# Fitting a minibinder to a glutathione S-transferase

The surface this binder covered was mostly helical, a stretch of aliphatic and aromatic side chains bordered by serines, threonines and short loops. It belonged to a glutathione S-transferase from Hyphomicrobiales, and the 76-residue minibinder lay across it with three helices and their loops.

Target sequence: MHRKGIADSKLALGEFMRIKGSSPWLAGDALSIADLYLAPSFAYVTKTPHKDEFLALPGVKEWWSKVEALDSFKTTAP

Starting binder: PPPFRTMVENDPDAKRHFQEPRALIDRVLERPDGDDEDVEEAVARFAEALDPKGLPPRLRELLVEMFAGVLRMFRQ

Modelled complex:
């Protein structure tokens, strides 16, 4: 278990959610390449015992629910 | 011009963009006895893939940091 990897990932994801604010996507009202490149990294996080601590970060659960609903993501999920 | 492209939810390019970071992660995870050099190489390749996308520098930085952090979660 690598504590630095967990800590760095939580810091980065938290900052993503701060930048996103109340917007539905990281870049605002529309899906963008930022969401598409973040999603695969988070998909692997959901395979770990740490999933819930990441989902508890403000905004993450809501964002991830939107990503999981994308048809393009459903066909490429790990 | 906008800082980077937005997409419709069913855009066929969206599948390619989801698959690109996944392939890099999978390559690292296939080598369970690898070292930090494998992680650094994958991080460098991920960052190179992002360079032509026109992302704001802060978002690019965060994407690279998240990608690297996730790889380190899986490496011992």
């Amino acid at each position: 278990m690598h504590r630095k990897g967990i800590a760095d990932s939580k810091l980065a994801l938290g900052e993503f959610m701060r930048i996103k604010g109340s917007s539905p996507w990281l870049a605002g009202d529309a899906l963008s390449i930022a969401d598409l490149y973040l999603a695969p990294s988070f998909a692997y996080v959901t395979k770990t015992p740490h999933k819930d601590e990441f989902l508890a970060l403000p905004g993450v659960k809501e964002w991830w629910s939107k990503v999981e609903a994308l048809d393009s993501f459903k066909t490429t999920a790990p | 011009p906008p800082p980077f492209r937005t997409m419709v939810e069913n855009d066929p390019d969206a599948k390619r963009h989801f698959q690109e970071p996944r392939a890099l992660i999978d390559r690292v995870l296939e080598r369970p006895d690898g070292d930090d050099e494998d992680v650094e190489e994958a991080v460098a390749r991920f960052a190179e893939a992002l360079d032509p996308k026109g992302l704001p520098p802060r978002l690019r930085e965060l994407l690279v940091e998240m990608f690297a952090g996730v790889l380190r979660m899986f490496r011992q």

Every structure and outcome here was computed by a predictive model, and none was measured. Each mutant carried a pair of binder substitutions and was compared with the incumbent, the best design up to that point.

## Around the target's Tyr37

The first mutant was Glu20Ala/Gln76Arg. Glu20 had hydrogen-bonded to the target's Tyr37, while Gln76 grazed the target's N-terminus. Benchmarked against the incumbent, it ranked about equally for predicted binding. Both new residues made only glancing contact, suggesting the hydrogen bond was dispensable.

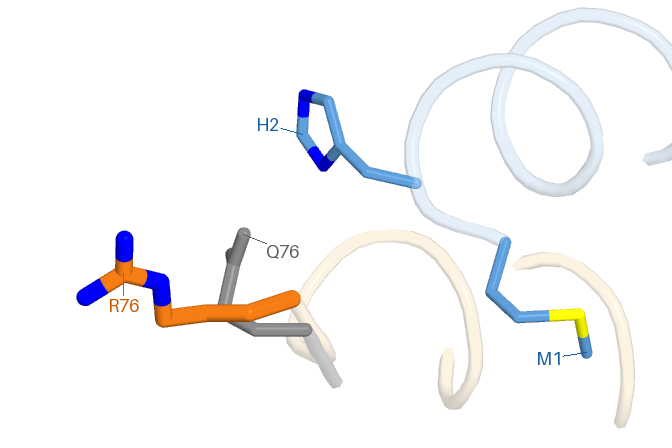
Gln76Arg beside target Met1 and His2, with the old side chain gray, the new one orange and target residues blue. Here and below, any dashes link polar atoms that lie close in one sampled model; the text follows the consensus of the predictions, so the two can differ.

In Leu50Ala/Leu63Ile, both leucines had rested on target Tyr37, with Leu63 also touching Phe16 and Leu38. Predicted binding was weaker. Ala50 still reached Tyr37, but Ile63 traded Leu38 for Ala34, so its branched shape may have fitted less well.

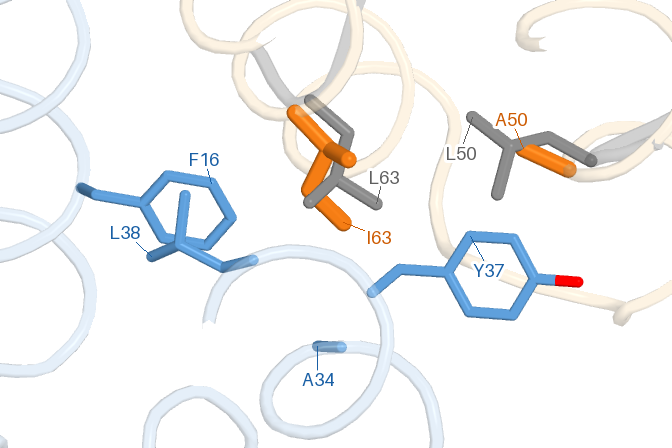
Leu50Ala/Leu63Ile with target Phe16, Ala34, Tyr37 and Leu38.

His17Ile/Phe46Val replaced two more neighbors of target Tyr37, of which His17 also hydrogen-bonded to it and touched Ile33 and Leu36. The pair seemed inconsequential for modelled binding. Ile17 kept Leu36 and Tyr37 while Val46 lost steady contact, so neither original residue looked essential.

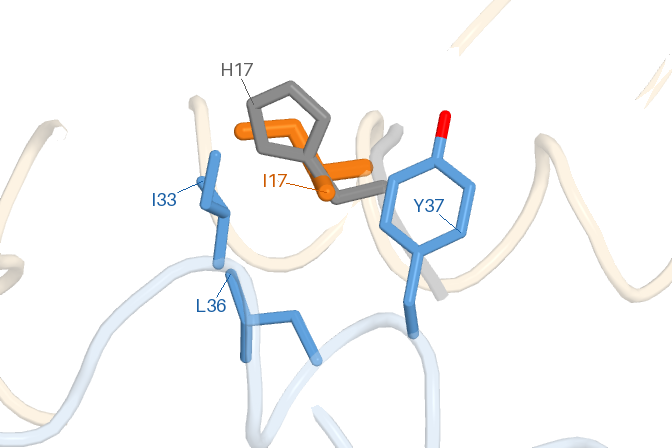
His17Ile with target Ile33, Leu36 and Tyr37.

Glu20Asp/Phe74Val shortened the same glutamate and removed a ring lying against target Tyr44 and Thr48. As a result, predicted affinity fell. Asp20 scarcely reached Tyr37, and Val74 lost Thr48. Since alanine had been tolerated at 20, the missing ring was the likelier cause.

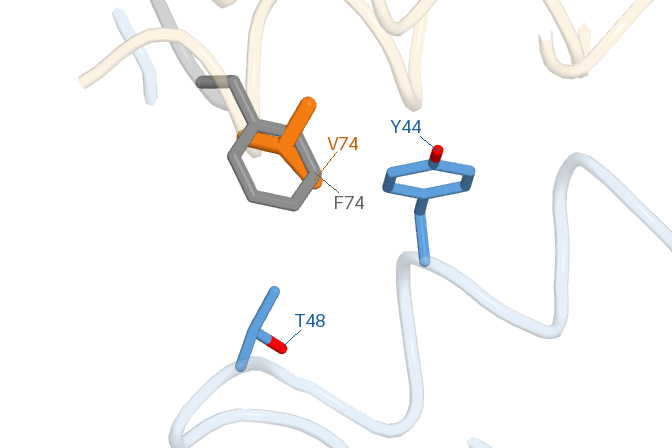
Phe74Val with target Tyr44 and Thr48.

## The binder's loops and flanking helices

In Met7Leu/Asn10Asp, Met7 had touched target Leu36 and formed a backbone hydrogen bond with Leu31, while Asn10 had no steady partner. The mutant was expected to keep roughly the incumbent's affinity. Leu7 preserved both interactions, as a similar hydrophobic residue might, and Asp10 stayed unengaged.

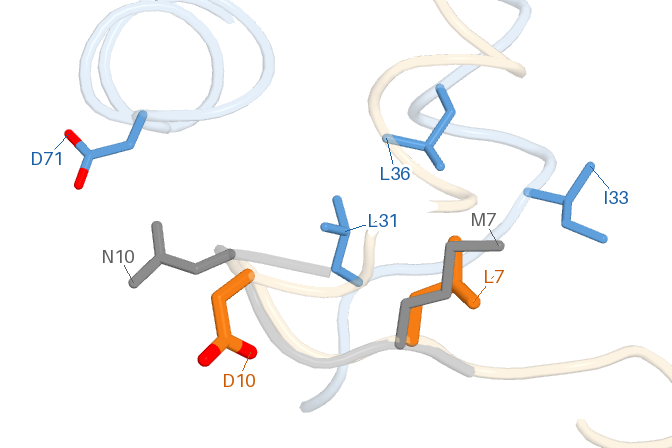
Met7Leu/Asn10Asp with target Leu31, Ile33, Leu36 and Asp71.

Phe18Tyr/Gly69Pro altered a ring nestled among target Leu36, Ala39, Pro40, Ser72 and Phe73, and a glycine whose backbone bonded to Ser9. It ranked far below the incumbent for predicted binding. The model could not place it reliably, leaving no contacts to interpret. Proline may have disrupted the third helix, though the tyrosine could not be cleared.

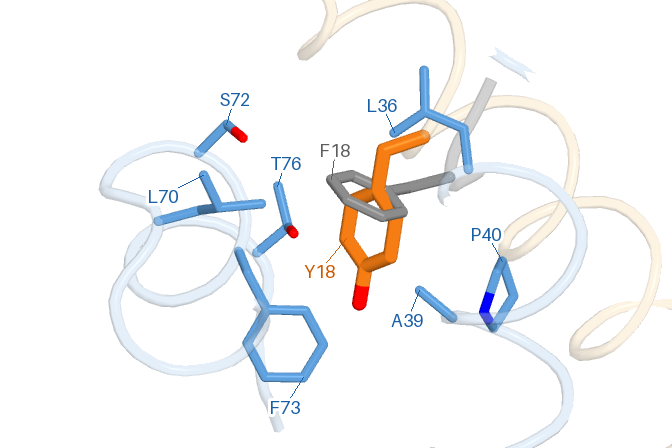
Phe18Tyr with target residues including Leu36, Pro40, Ser72 and Phe73.

Next came Leu55Glu/Val70Ile. Leu55 had leaned on target Ile33 and Ala34, and Val70 on Ser41, with a backbone bond to Ser9. Against the incumbent, computed binding was about equivalent. Glu55 let go of the target, while Ile70 lost the bond but reached Val45, perhaps offsetting the losses.

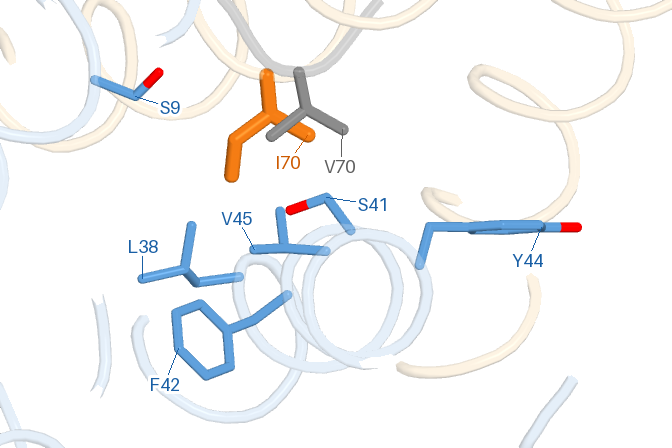
Val70Ile with target residues including Ser9, Ser41 and Val45.

Phe18Gln/Leu59Tyr revisited the ring near target Ser72 and changed a leucine touching Phe16 and Ile19. The pair appeared favorable to predicted binding and became the incumbent. Gln18 hydrogen-bonded to the target's Ser72 and Thr76, while Tyr59 extended to Leu26, Ala27 and Ala34 and bonded to Leu26's backbone. An amide plausibly suited the hydroxyl-bearing rim, and a ring the broad hydrophobic patch, but their contributions were not separated.

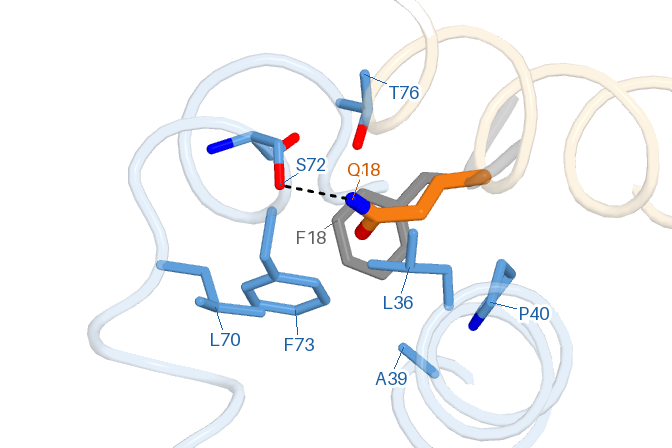
Phe18Gln with target residues including Leu36, Ser72, Phe73 and Thr76.

Glu9Gln/Tyr59Phe removed a charge beside target Leu70 and the hydroxyl of the tyrosine that bonded to Leu26. Predicted affinity held, and the incumbent stayed. Gln9 still touched Leu70, and Phe59 kept the packing without the bond, suggesting the ring mattered more than its hydroxyl.

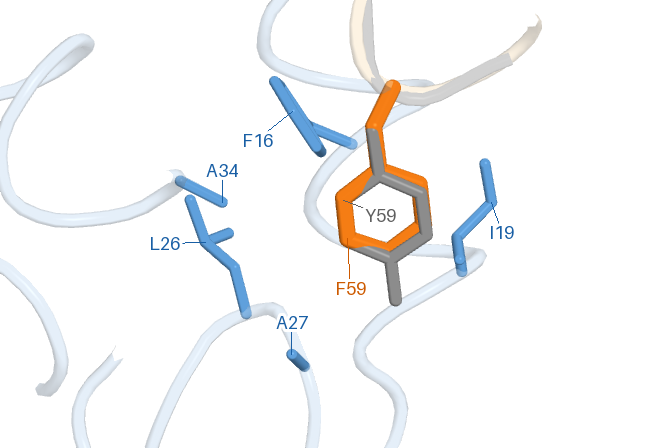
Tyr59Phe with target Phe16, Ile19, Leu26, Ala27 and Ala34.

## The target's Tyr44 and Phe16 patches

In Thr6Leu/Phe74Tyr, Thr6 had brushed target Leu31 and Ser32, and Phe74 lay against Tyr44 and Thr48. The mutant was predicted to gain affinity and was carried forward. Leu6 met target Ala30, and Tyr74 retained the ring's packing while adding a hydrogen bond to Tyr44's backbone. Either might have helped, and the result fitted a preference for an aromatic at 74.

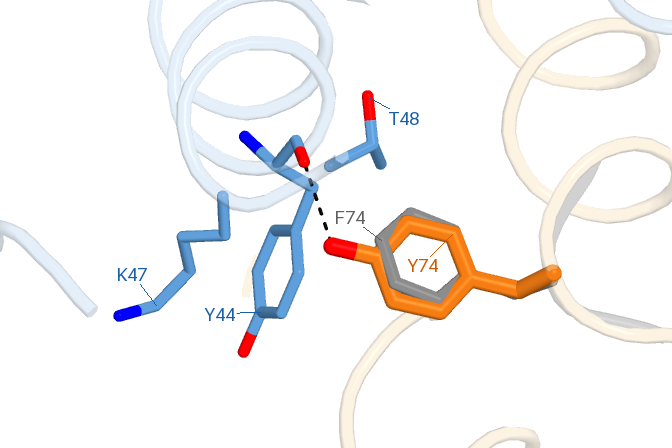
Phe74Tyr with target Tyr44, Lys47 and Thr48.

Leu62Ile/Met66Gln changed neighbors on the third helix. Leu62 had covered target Ala12, Glu15 and Phe16, and Met66 had covered Ser9, Leu13 and Leu38. The mutant ranked below the incumbent for modelled binding. Ile62 kept its partners, but Gln66 lost Leu13, and its polar amide probably sat poorly among leucines.

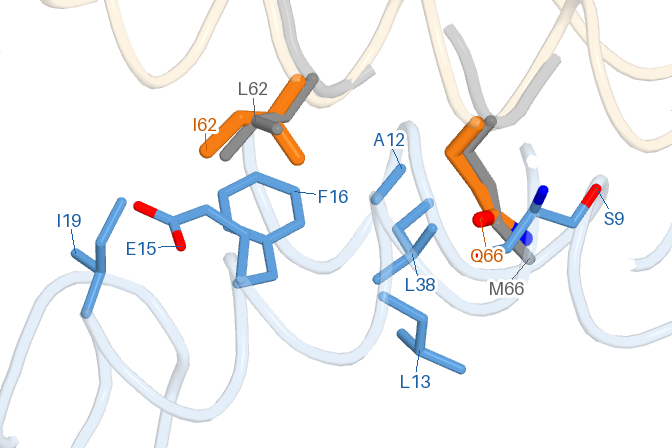
Leu62Ile/Met66Gln with target residues including Ala12, Leu13, Phe16 and Leu38.

Ile25His/Asp26Arg involved two partners of target Tyr44, one packing against it and the other hydrogen-bonding. Predicted binding was much weaker. His25 added contacts with target Pro40 and Ser41, including a hydrogen bond to the serine, but Arg26 only skimmed Tyr44. Burying a polar ring, losing aspartate's bond, or both could have been responsible.

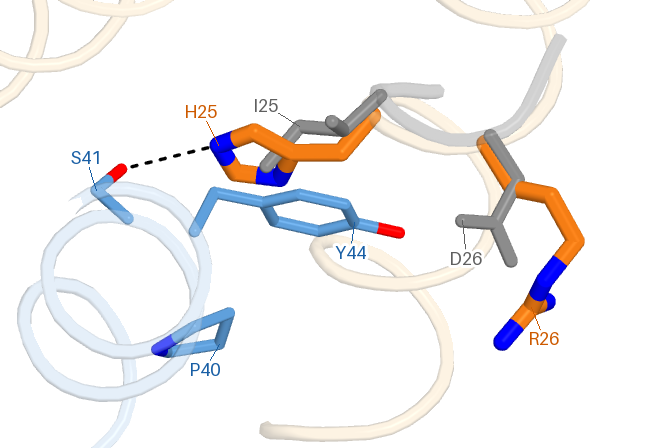
Ile25His/Asp26Arg with target Pro40, Ser41 and Tyr44.

In Phe4Leu/Met66Tyr, Phe4 had touched target Ala27, Ser32 and Ala34, while Met66 sat against Ser9, Leu13 and Leu38. The combination seemed unfavorable to computed binding. Leu4 kept only Ala27, and Tyr66 spread to Ser41 and Phe42. Lost loop packing or crowding by the rigid ring may have outweighed that extra reach.

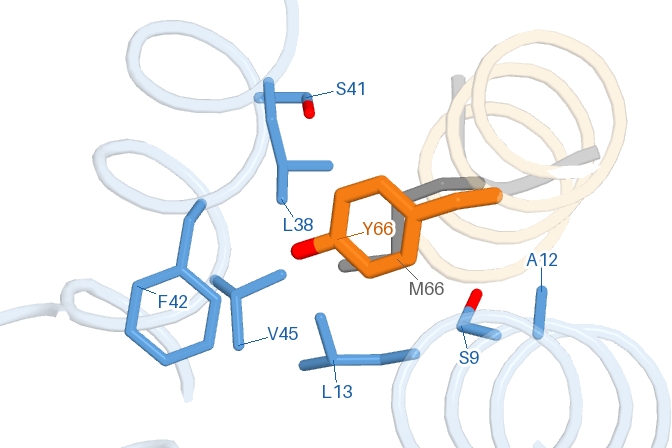
Met66Tyr with target residues including Leu13, Leu38, Ser41 and Phe42.

Tyr59Phe/Leu63Ala trimmed the tyrosine bonded to target Leu26 and the leucine against Phe16, Tyr37 and Leu38. Predicted affinity decreased. Phe59 lost the bond and Ala34, and Ala63 retained just a faint touch on Phe16. Because Phe59 had been tolerated earlier, a cavity at 63 was the likelier explanation.

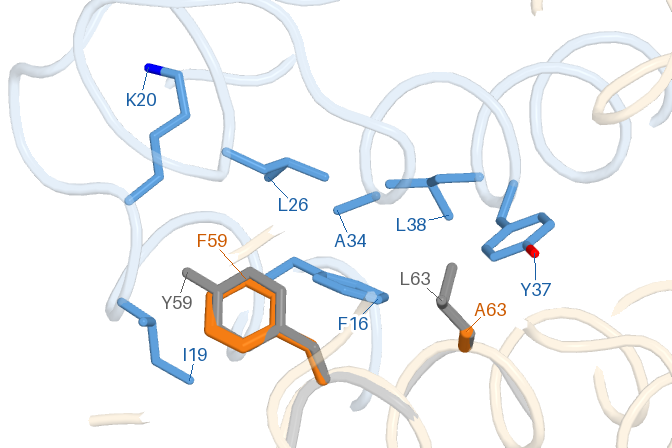
Tyr59Phe/Leu63Ala with target residues including Phe16, Leu26, Tyr37 and Leu38.

Leu29Ile/Leu62Met exchanged one leucine on target Tyr44 and another on Ala12, Glu15 and Phe16. The mutant was expected to lose affinity. Ile29 still met Tyr44, while Met62 lost Ala12. Such small contact changes did not clearly explain the drop.

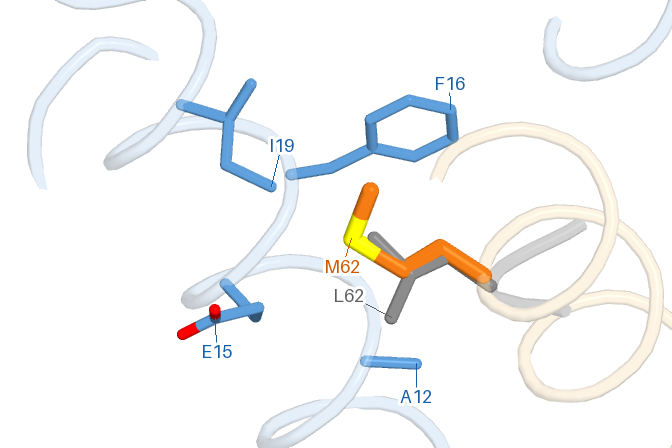
Leu62Met with target Ala12, Glu15, Phe16 and Ile19.

## The binder's third and second helices

Leu63Phe/Gly69Ala enlarged the leucine against target Phe16, Tyr37 and Leu38, and a glycine just skirting Gly5 and Ser9. It ranked far below the incumbent for predicted binding. Like isoleucine, Phe63 swapped Leu38 for Ala34, while Ala69 pressed against target Gly5, Asp8 and Ser9. Both sites may have been too tight for added bulk.

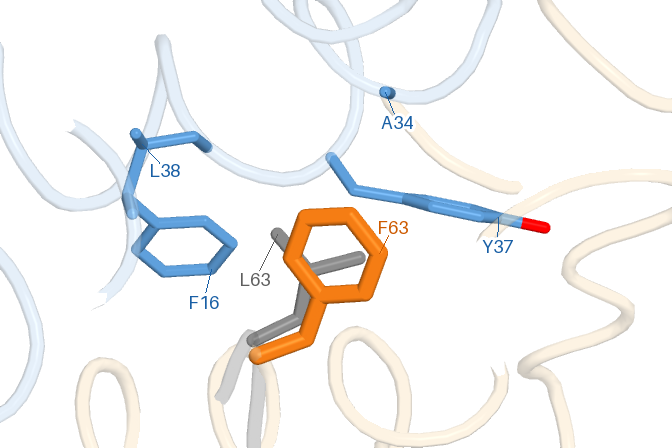
Leu63Phe with target Phe16, Ala34, Tyr37 and Leu38.

In Pro1Ser/Phe46Leu, Pro1 had no steady partner, and Phe46 by now only brushed target Tyr37. Predicted binding was stronger, and this mutant became the incumbent. Ser1 stayed free, while Leu46 packed against Tyr37, as did the binder's Glu20 and Pro21 once more. Leucine may have fitted better than the bulkier ring or the shorter valine, though its effect was not isolated.

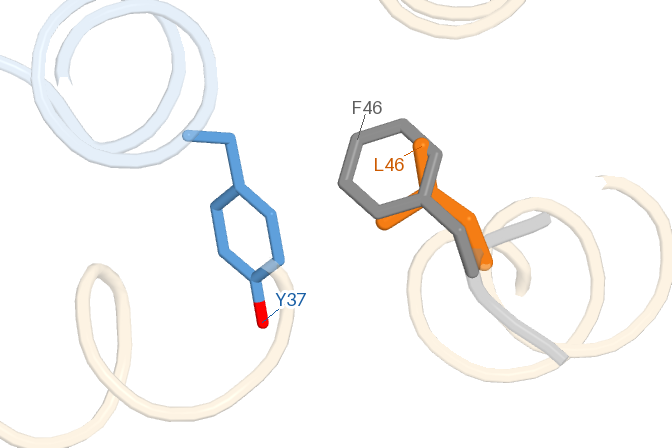
Phe46Leu beside target Tyr37.

## What the target's surface favored

The best design carried Pro1Ser/Thr6Leu/Phe18Gln/Phe46Leu/Leu59Tyr/Phe74Tyr. It ranked far above the start for predicted binding, with a confidently modelled interface.

Final binder: SPPFRLMVENDPDAKRHQQEPRALIDRVLERPDGDDEDVEEAVARLAEALDPKGLPPRYRELLVEMFAGVLRMYRQ

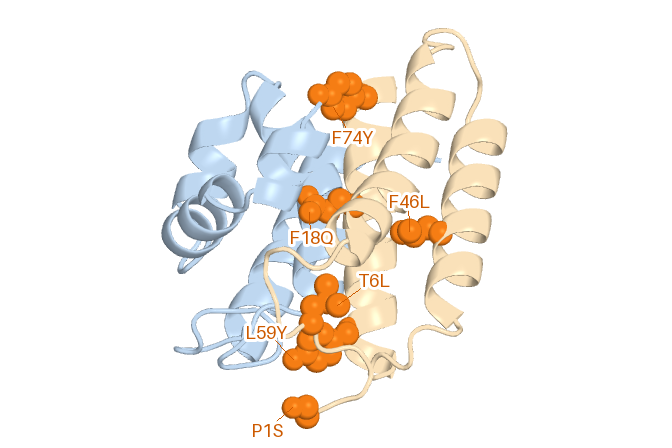
The final complex, with the target pale blue, the binder pale orange and side chains that differ from the start shown as orange spheres.

Since substitutions came in pairs, preferences at single positions remained inferences. On the binder's third helix, the predictions favored an aromatic at 59, leucines at 62 and 63, and methionine at 66, covering the hydrophobic patch around target Phe16 and Leu38. They also favored glycine at 69, close to target Ser9, and an aromatic at 74, with tyrosine able to bond to the target's backbone.

Elsewhere on the binder, they favored glutamine at 18 for the target's Ser72 and Thr76, leucines at 46 and 50 against Tyr37, and Ile25, Asp26 and Leu29 around Tyr44. Binder positions 17, 20 and 55 looked more forgiving. The changes to avoid, by these predictions, were resizing or reshaping Leu63, making 66 polar or aromatic, replacing Gly69, shrinking the ring at 74, and putting histidine and arginine together at 25 and 26.